Mutations in an antibody Fv modelled against EutQ

The target was the ethanolamine utilization protein EutQ from Pseudomonadota.

Target sequence: MTTEKTLPRVMRFGDLAFQPREEKPEMAQLAEIVGEQDGTPLSAGYARLSNARIEWTVLYDEVVTVMEGSIKIHTPQGVLQAGPLDCIWLPAGTPLIYEAESALIHYCLHPSNWASARTAA

Starting Fv, numbered sequentially along each chain: VH: EVQLVQSGAEVKKPGASVKVSCKASGYTFTKHIMHWVRQAPGQGLEWIGGINPLNGETKYRRKFQGRVTMTADTSTSTVYMELSSLRSEDTAVYYCTRLFIGAGSVAFKYWGQGTLVTVSS VL: DVQVTQSPSSLSASVGDRVTITCRSSQSLDDISYFNGLSWYLHKPGKAPQLLIYGASNRASGVPDRFSGSGSGTDFTLTISSLQPEDFATYYCLQLNDNPGTFGQGTKVEIK

Computed backbone of the complex, before any changes:
Amino acid sequence: MTTEKTLPRVMRFGDLAFQPREEKPEMAQLAEIVGEQDGTPLSAGYARLSNARIEWTVLYDEVVTVMEGSIKIHTPQGVLQAGPLDCIWLPAGTPLIYEAESALIHYCLHPSNWASARTAA
Amino acid sequence: EVQLVQSGAEVKKPGASVKVSCKASGYTFTKHIMHWVRQAPGQGLEWIGGINPLNGETKYRRKFQGRVTMTADTSTSTVYMELSSLRSEDTAVYYCTRLFIGAGSVAFKYWGQGTLVTVSS
Amino acid sequence: DVQVTQSPSSLSASVGDRVTITCRSSQSLDDISYFNGLSWYLHKPGKAPQLLIYGASNRASGVPDRFSGSGSGTDFTLTISSLQPEDFATYYCLQLNDNPGTFGQGTKVEIK
Repeated sequence: MTTEKTLPRVMRFGDLAFQPREEKPEMAQLAEIVGEQDGTPLSAGYARLSNARIEWTVLYDEVVTVMEGSIKIHTPQGVLQAGPLDCIWLPAGTPLIYEAESALIHYCLHPSNWASARTAA
Repeated sequence: EVQLVQSGAEVKKPGASVKVSCKASGYTFTKHIMHWVRQAPGQGLEWIGGINPLNGETKYRRKFQGRVTMTADTSTSTVYMELSSLRSEDTAVYYCTRLFIGAGSVAFKYWGQGTLVTVSS
Repeated sequence: DVQVTQSPSSLSASVGDRVTITCRSSQSLDDISYFNGLSWYLHKPGKAPQLLIYGASNRASGVPDRFSGSGSGTDFTLTISSLQPEDFATYYCLQLNDNPGTFGQGTKVEIK
């Protein structure tokens, strides 16, 4: 079985199917552009946050770019605040709270298999 | 709505094999590891192993290594667990279960209804 | 392997009682390279296990607020503030921080 990379393509924003986040689905919807299924260690996509306050710990290195609105990310070291075109660096292991009234973000993270690699075995 | 539906009860003799199925719906089948857990009468819960439906990769608890085989059929969104060289101590209810990710952690939120496998001479 | 040990193994209680179950891990579960935390389950004969608590302290959707979890590192607690008739069951903790994932041995809560 090979995990060959998919071919170069354009992913049109207007064609993306946003799906609710499993935890706190009323607060976030996600649309993945590329990930493990494409044979790449990168994952990237969009998240739309609505009246969100979401606890998380990143298990990946992540860059978040704000496309619309604004976001606050609470970390043990302080609050990171960003608006359109700002980028936020989140190294693996960062415990955080995502907070936003309304935001559209683009994320890129590594590794793409962070979730599927987690089995108790 | 996530649903996991398992095949029916089985009665087997020692030395035989059993293959239990778990059909998934309500989510993207290839995005999540499917796990198997069992409970023998009078015993606690015991993790058996898991399979990544995207690439077929499996991980098994050491005590089952060599006797268990897990496979996935993406066309039917179904995972199978086959346990060979059955012994009476393999009599148990077998569950498929899928992880939920939230608040920087994982847990088994979604469970099949269970499949009783009885091994008797 | 990381082992998790529950205490007590069984208990007898009455409706309305406060019940406390502990889970102790042989290694700290604060490893930030994996999802941290311990989960708790309720299991009744003939039914699938039900997730109660994830990440040590987060109540799963639909779980009554009489259930609470606490703890970190190696020591974790599930508390039922006022036991109800439907709460007579076996309770399990689970660690998934390291391979293989391991359940506690279970705590059977029986009617007195």

All structures and binding outcomes here were predicted by computer, and none came from an assay.

The first trial made VL Asn58Tyr in CDR-L2, where the asparagine only grazed target Glu55. Predicted binding was essentially unchanged, so the starting design stayed. The tyrosine hydrogen-bonded to Glu55, and contacts appeared elsewhere with target Arg118 and Ala120. The new bond may have done little more than replace bonds to water.

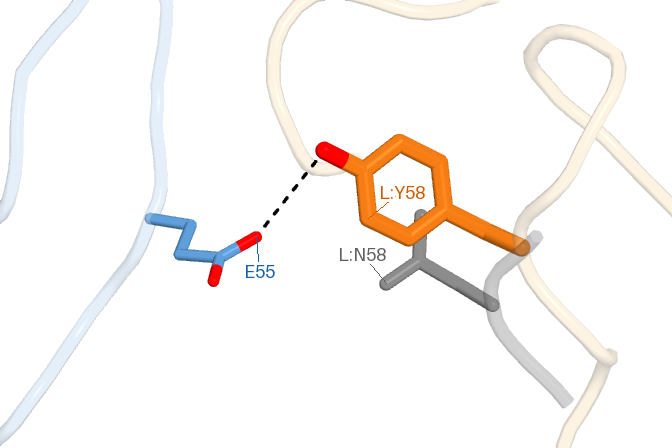
VL Asn58Tyr beside target Glu55, with the old side chain in gray, the new one in orange and the target in blue. Only one of the repeated predictions is pictured each time, with dashes for its possible hydrogen bonds; the discussion ignores those that don't recur across predictions.

Trial 2 combined VH Lys31Tyr in CDR-H1 with VL Gly101Phe in CDR-L3. The lysine had formed a salt bridge with target Glu32 and a hydrogen bond to Gln37, while the glycine had shared a backbone hydrogen bond with target Ala120. The pair was predicted to bind far worse and was dropped. No reliable placement on the target emerged. Losing the charge pair and crowding a close backbone contact with a ring were both plausible causes.

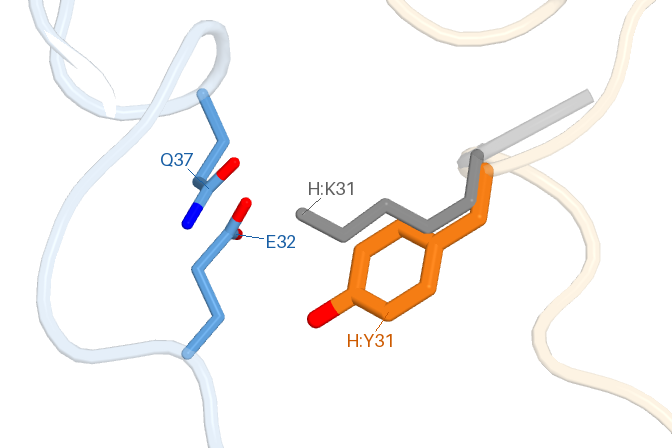
VH Lys31Tyr laid onto the earlier design's pose, near target Glu32 and Gln37.

Next came VH Leu54Asn in CDR-H2 and VH Ile101Leu in CDR-H3. Leu54 had rested against target Glu36 and Gln37, and Ile101 against a hydrophobic patch of target Trp56, Trp114 and Ala115. Predicted affinity decreased sharply, and neither mutation was kept. The modelled complex was too uncertain to read. Asparagine offers less nonpolar surface than leucine, and leucine branches differently from isoleucine, so packing could have suffered at either site.

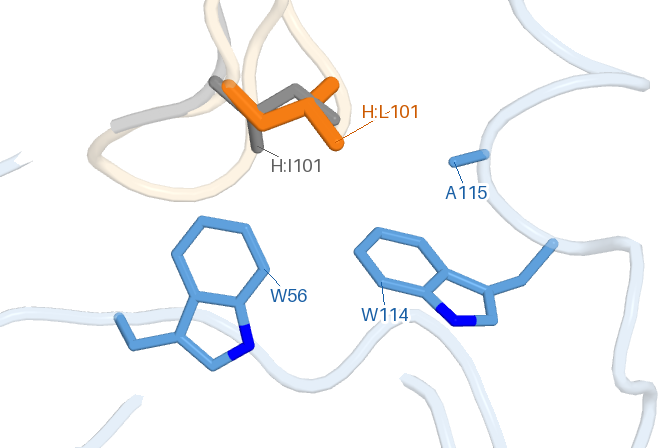
VH Ile101Leu with target Trp56, Trp114 and Ala115.

Trial 4 introduced VH His32Tyr in CDR-H1 and VL Phe35Tyr in CDR-L1. The histidine had only brushed target Glu22, whereas the phenylalanine had lain against target Leu59 and Arg118. This variant ranked far worse than the starting design and was set aside. Its binding geometry could not be trusted, leaving the cause open. One possibility was that the added hydroxyl at VL 35 found neither room nor a partner.

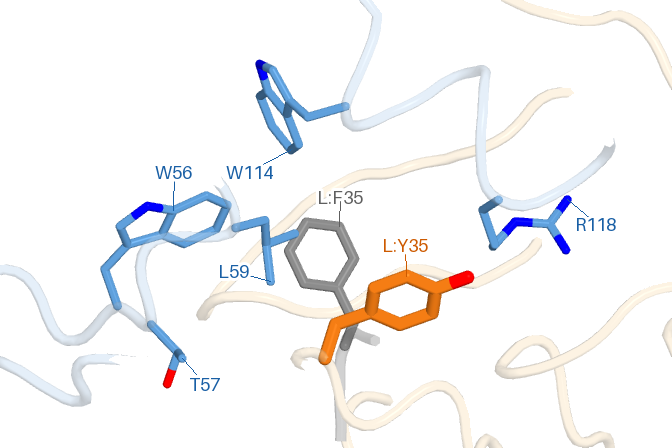
VL Phe35Tyr among target Trp56, Thr57, Leu59, Trp114 and Arg118.

In trial 5, VL Asn99Ser shortened a CDR-L3 residue that had touched the target's C-terminal Ala121 and hydrogen-bonded to its backbone. Predicted binding was stronger, and this became the best design so far. Serine preserved both interactions. In addition, VH His35 bonded to the backbone of target Thr119, VH Leu99 settled against that threonine, and VL Tyr34 met target Leu59. The smaller side chain probably let the target's tail sit more snugly between VH and VL.

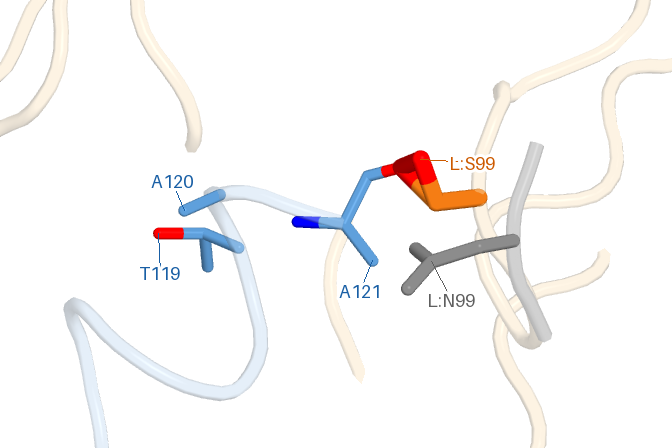
VL Asn99Ser next to target Thr119, Ala120 and Ala121.

On that background, trial 6 added VH Gly102Asp in CDR-H3 and VL Ser33Asp in CDR-L1. The glycine had made marginal contact with target Glu23 and Trp56, and the serine had no consistent partner. Predicted affinity increased, and both mutations were carried forward. VH Asp102 formed a salt bridge with target Arg21, and VL Asp33 formed one with target Arg118. Asp102 also pressed against the like-charged target Glu23, which lost two hydrogen bonds to the binder but gained a salt bridge with VH Lys109. The new charge pairs apparently outweighed the costs, although this trial could not divide the credit.

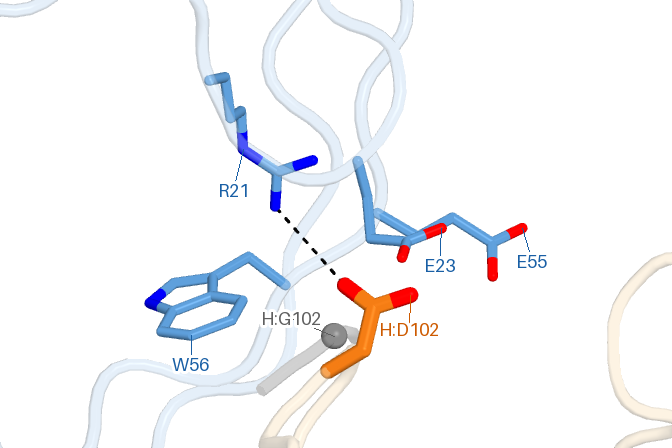
VH Gly102Asp with target Arg21, Glu23, Glu55 and Trp56.

Trial 7 tested VH Ile101Phe alone, replacing the isoleucine that sat on target Trp56, Trp114 and Ala115. The mutation was predicted to be harmless but no help, so isoleucine stayed. The ring retained those neighbors and also reached target Leu59 and Thr119. The patch seemed to accept a larger hydrophobic group without rewarding the extra reach.

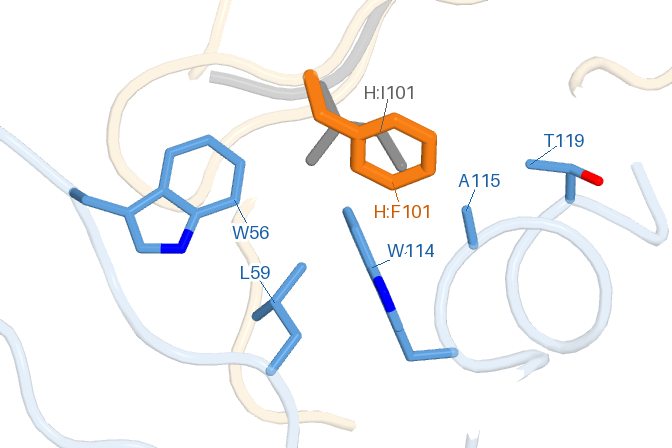
VH Ile101Phe amid target Trp56, Leu59, Trp114, Ala115 and Thr119.

Trial 8 paired VH Ile33Asn in CDR-H1 with a repeat of VL Asn58Tyr. The isoleucine had leaned on target Ser116 and Thr119, while VL Asn58 had no stable contact in this background. The variant was predicted to bind better and became the best design so far. VH Asn33 stayed against Ser116 and hydrogen-bonded to its backbone, and VL Tyr58 lay against target Glu55 and bonded to it. Because the tyrosine alone had been neutral, the backbone bond was the likelier source of the gain. The background had changed since then, however, so a joint effect remained possible.

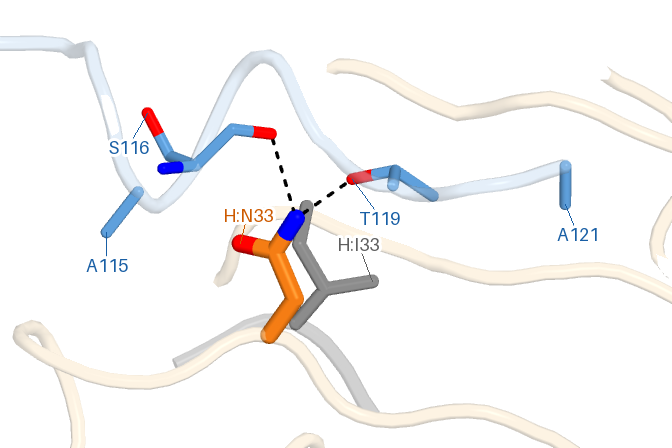
VH Ile33Asn near target Ala115, Ser116, Thr119 and Ala121.

VH His35Arg in CDR-H1 and VH Phe100Lys in CDR-H3 followed in trial 9. By now the histidine only skimmed target Thr119, Ala120 and Ala121, and the phenylalanine rested on target Glu23. Predicted binding was much weaker, and the pair was discarded. Arg35 hydrogen-bonded to the Thr119 backbone and Lys100 made a salt bridge with Glu23, while VL Phe35 lost touch with target Leu59. These contacts did not explain so large a drop, though partly burying two long, charged side chains may have been costly.

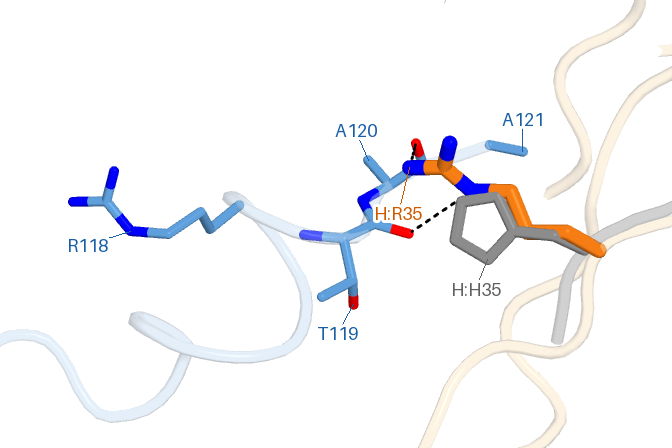
VH His35Arg beside target Arg118, Thr119, Ala120 and Ala121.

Trial 10 made VH Asn33Val and VH Asp102Arg. The asparagine had bonded to the backbone of target Ser116, and the aspartate had paired with target Arg21 while lying against Glu23. Together the mutations were predicted to be very harmful, so both were left out. There was no dependable model of the complex. Valine's side chain cannot hydrogen-bond, and an arginine could repel Arg21, so either might have been responsible.

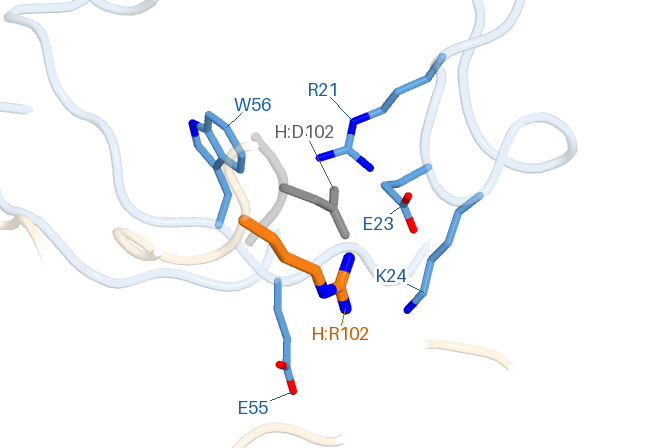
VH Asp102Arg with target Arg21, Glu23, Lys24, Glu55 and Trp56.

In trial 11, VL Asp33Glu lengthened the acid that lay against target Arg118 and formed a salt bridge with it. The variant ranked level with the best design so far, and aspartate was retained. Glutamate kept the salt bridge but not the packing, suggesting that the exact length of this side chain mattered little.

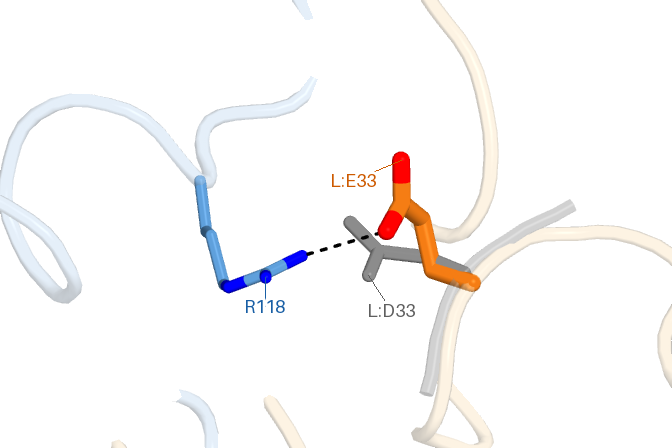
VL Asp33Glu facing target Arg118.

Trial 12 was VH Leu54Val, at the CDR-H2 position that covered target Glu36 and Gln37. Predicted affinity decreased, so leucine remained. Valine still touched both residues, but the hydrogen bond from VH Lys31 to Gln37 disappeared. Leucine's longer reach may have helped hold that glutamine in place, which would also fit the earlier result for the pair containing Leu54Asn.

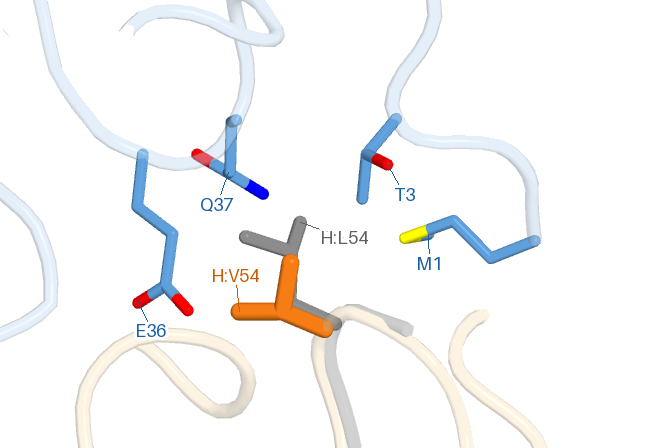
VH Leu54Val near target Met1, Thr3, Glu36 and Gln37.

Trial 13 returned to the isoleucine on target Trp56, Trp114 and Ala115, this time with VH Ile101Pro. It ranked far worse and was not adopted. Of those partners, proline kept only Trp114, although VH Asp102 now touched Trp56. Proline probably covered too little of the hydrophobic patch, and its constrained backbone may also have distorted CDR-H3.

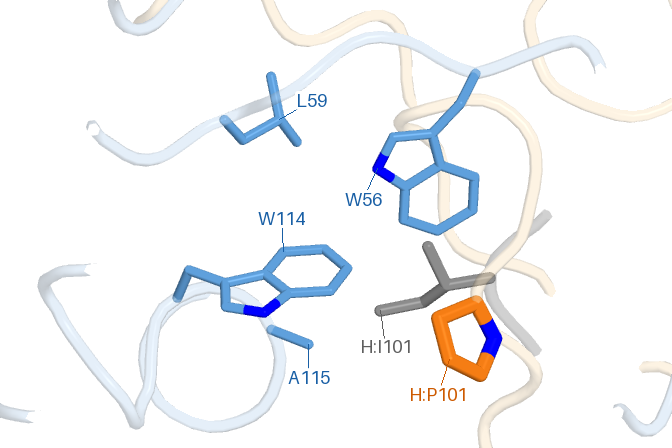
VH Ile101Pro with target Trp56, Leu59, Trp114 and Ala115.

VL Gly101Val, in trial 14, changed a CDR-L3 glycine that by this stage had only faint contact with target Ala120 and Ala121. Predicted binding held steady, and glycine was kept. Valine found no lasting partner, while VH Asn33 picked up contact with target Thr119. There seemed to be room for a modest side chain in this background, though that did not establish whether phenylalanine had fitted earlier.

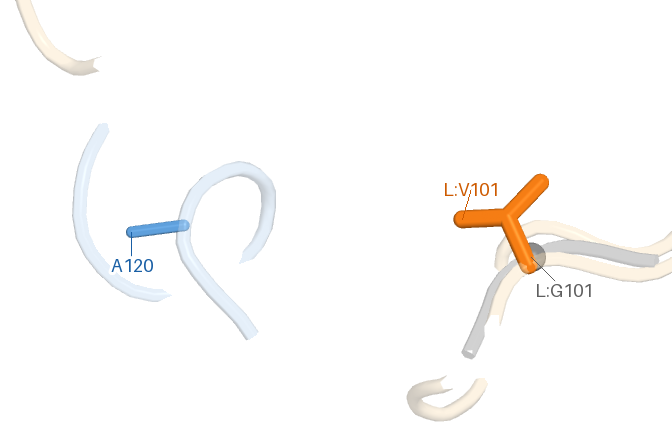
VL Gly101Val beside target Ala120.

Trial 15 combined VH Asp102Glu with VL Asp33Lys, altering the salt-bridge partners of target Arg21 and Arg118, respectively. Predicted affinity was about the same, and both aspartates stayed. VH Glu102 maintained the bridge to Arg21 and the contact with target Glu23, without the close approach of like charges. VL Lys33 made no steady contact. The Arg118 bridge therefore looked dispensable, unless a gain from the glutamate had masked its loss.

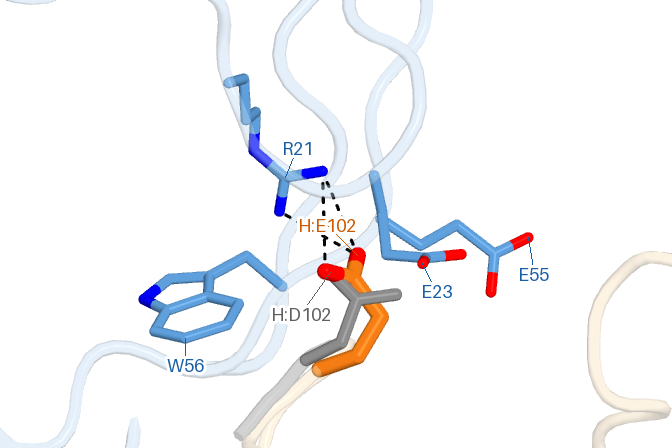
VH Asp102Glu among target Arg21, Glu23, Glu55 and Trp56.

Trial 16 changed CDR-H3 with VH Phe100His and VH Ala103Asp. The phenylalanine had rested on target Glu23, and the alanine had sat at the fringe of target Arg21, Glu55, Trp56 and Thr57. The variant was predicted to bind worse and was dropped. His100 hydrogen-bonded to Glu23, and Asp103 bonded to Thr57 and touched Trp56, but it also came close to the negative Glu55. Among other losses, VH Ile101 came away from Trp56. Repulsion and poorer packing may have outweighed the new hydrogen bonds.

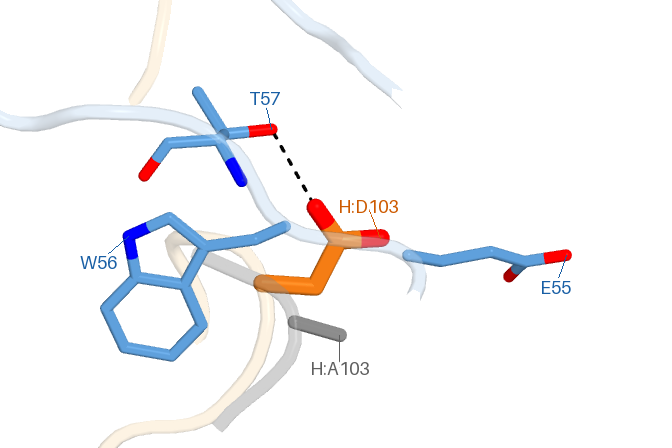
VH Ala103Asp next to target Glu55, Trp56 and Thr57.

Trial 17 made VH Lys31Ser together with VL Tyr34Trp in CDR-L1. The lysine had engaged target Glu32 and Gln37, and the tyrosine had lain over target Ala92 and Gly93. Predicted binding was weaker, so neither was taken up. Serine had no regular contact with the target, whereas tryptophan kept the tyrosine's neighbors and added target Leu59 and Arg118. Losing the lysine's salt bridge and hydrogen bond was the simplest explanation, although neither mutation was tested alone.

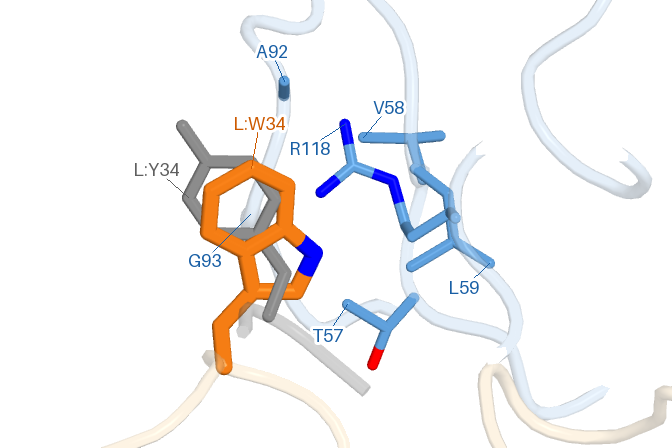
VL Tyr34Trp with target Thr57, Val58, Leu59, Ala92, Gly93 and Arg118.

The best design overall was the one from trial 8, which ranked far better than the start. It carried VH Ile33Asn and Gly102Asp, plus VL Ser33Asp, Asn58Tyr and Asn99Ser, and its interface was predicted with confidence.

Final sequence: VH: EVQLVQSGAEVKKPGASVKVSCKASGYTFTKHNMHWVRQAPGQGLEWIGGINPLNGETKYRRKFQGRVTMTADTSTSTVYMELSSLRSEDTAVYYCTRLFIDAGSVAFKYWGQGTLVTVSS VL: DVQVTQSPSSLSASVGDRVTITCRSSQSLDDIDYFNGLSWYLHKPGKAPQLLIYGASYRASGVPDRFSGSGSGTDFTLTISSLQPEDFATYYCLQLNDSPGTFGQGTKVEIK

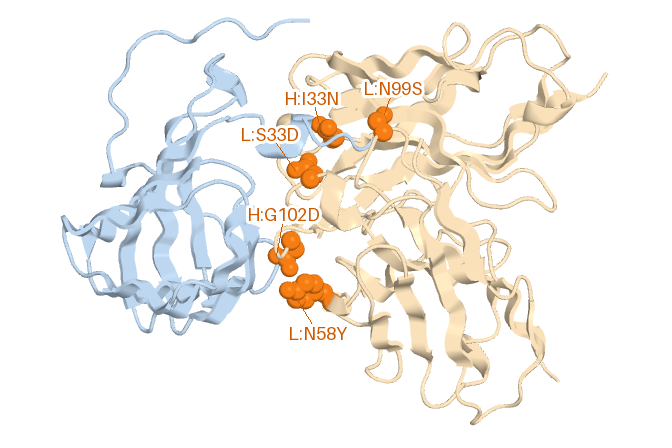
The whole final complex, with the target in pale blue, the binder in pale orange and the side chains that differ from the start as orange spheres.

Against this target, the predictions favored a substantial hydrophobic side chain at VH 101, either isoleucine or phenylalanine, covering target Trp56, Trp114 and Ala115. They preferred leucine to valine at VH 54, over target Glu36 and Gln37, and the smaller serine to asparagine at VL 99, beside the target's C terminus. These preferences had the clearest support, because each came from single mutations.

Paired mutations pointed less directly to lysine at VH 31 for target Glu32 and Gln37, asparagine at VH 33 for the target's Ser116 backbone, and an acid of either length at VH 102 for target Arg21. They also favored keeping phenylalanine at VH 100 and VL 35. VH Arg98 and Lys109 paired with target Glu22 and Glu23 but were never varied, while VL 33 and VL 58 appeared tolerant.

The predictions argued against proline at VH 101 and, more tentatively, against arginine at VH 35 or like charges facing target Arg21 and Glu55. Extra contacts alone were a poor guide: several variants gained hydrogen bonds or packing yet ranked worse, and each of them had also lost an existing interaction.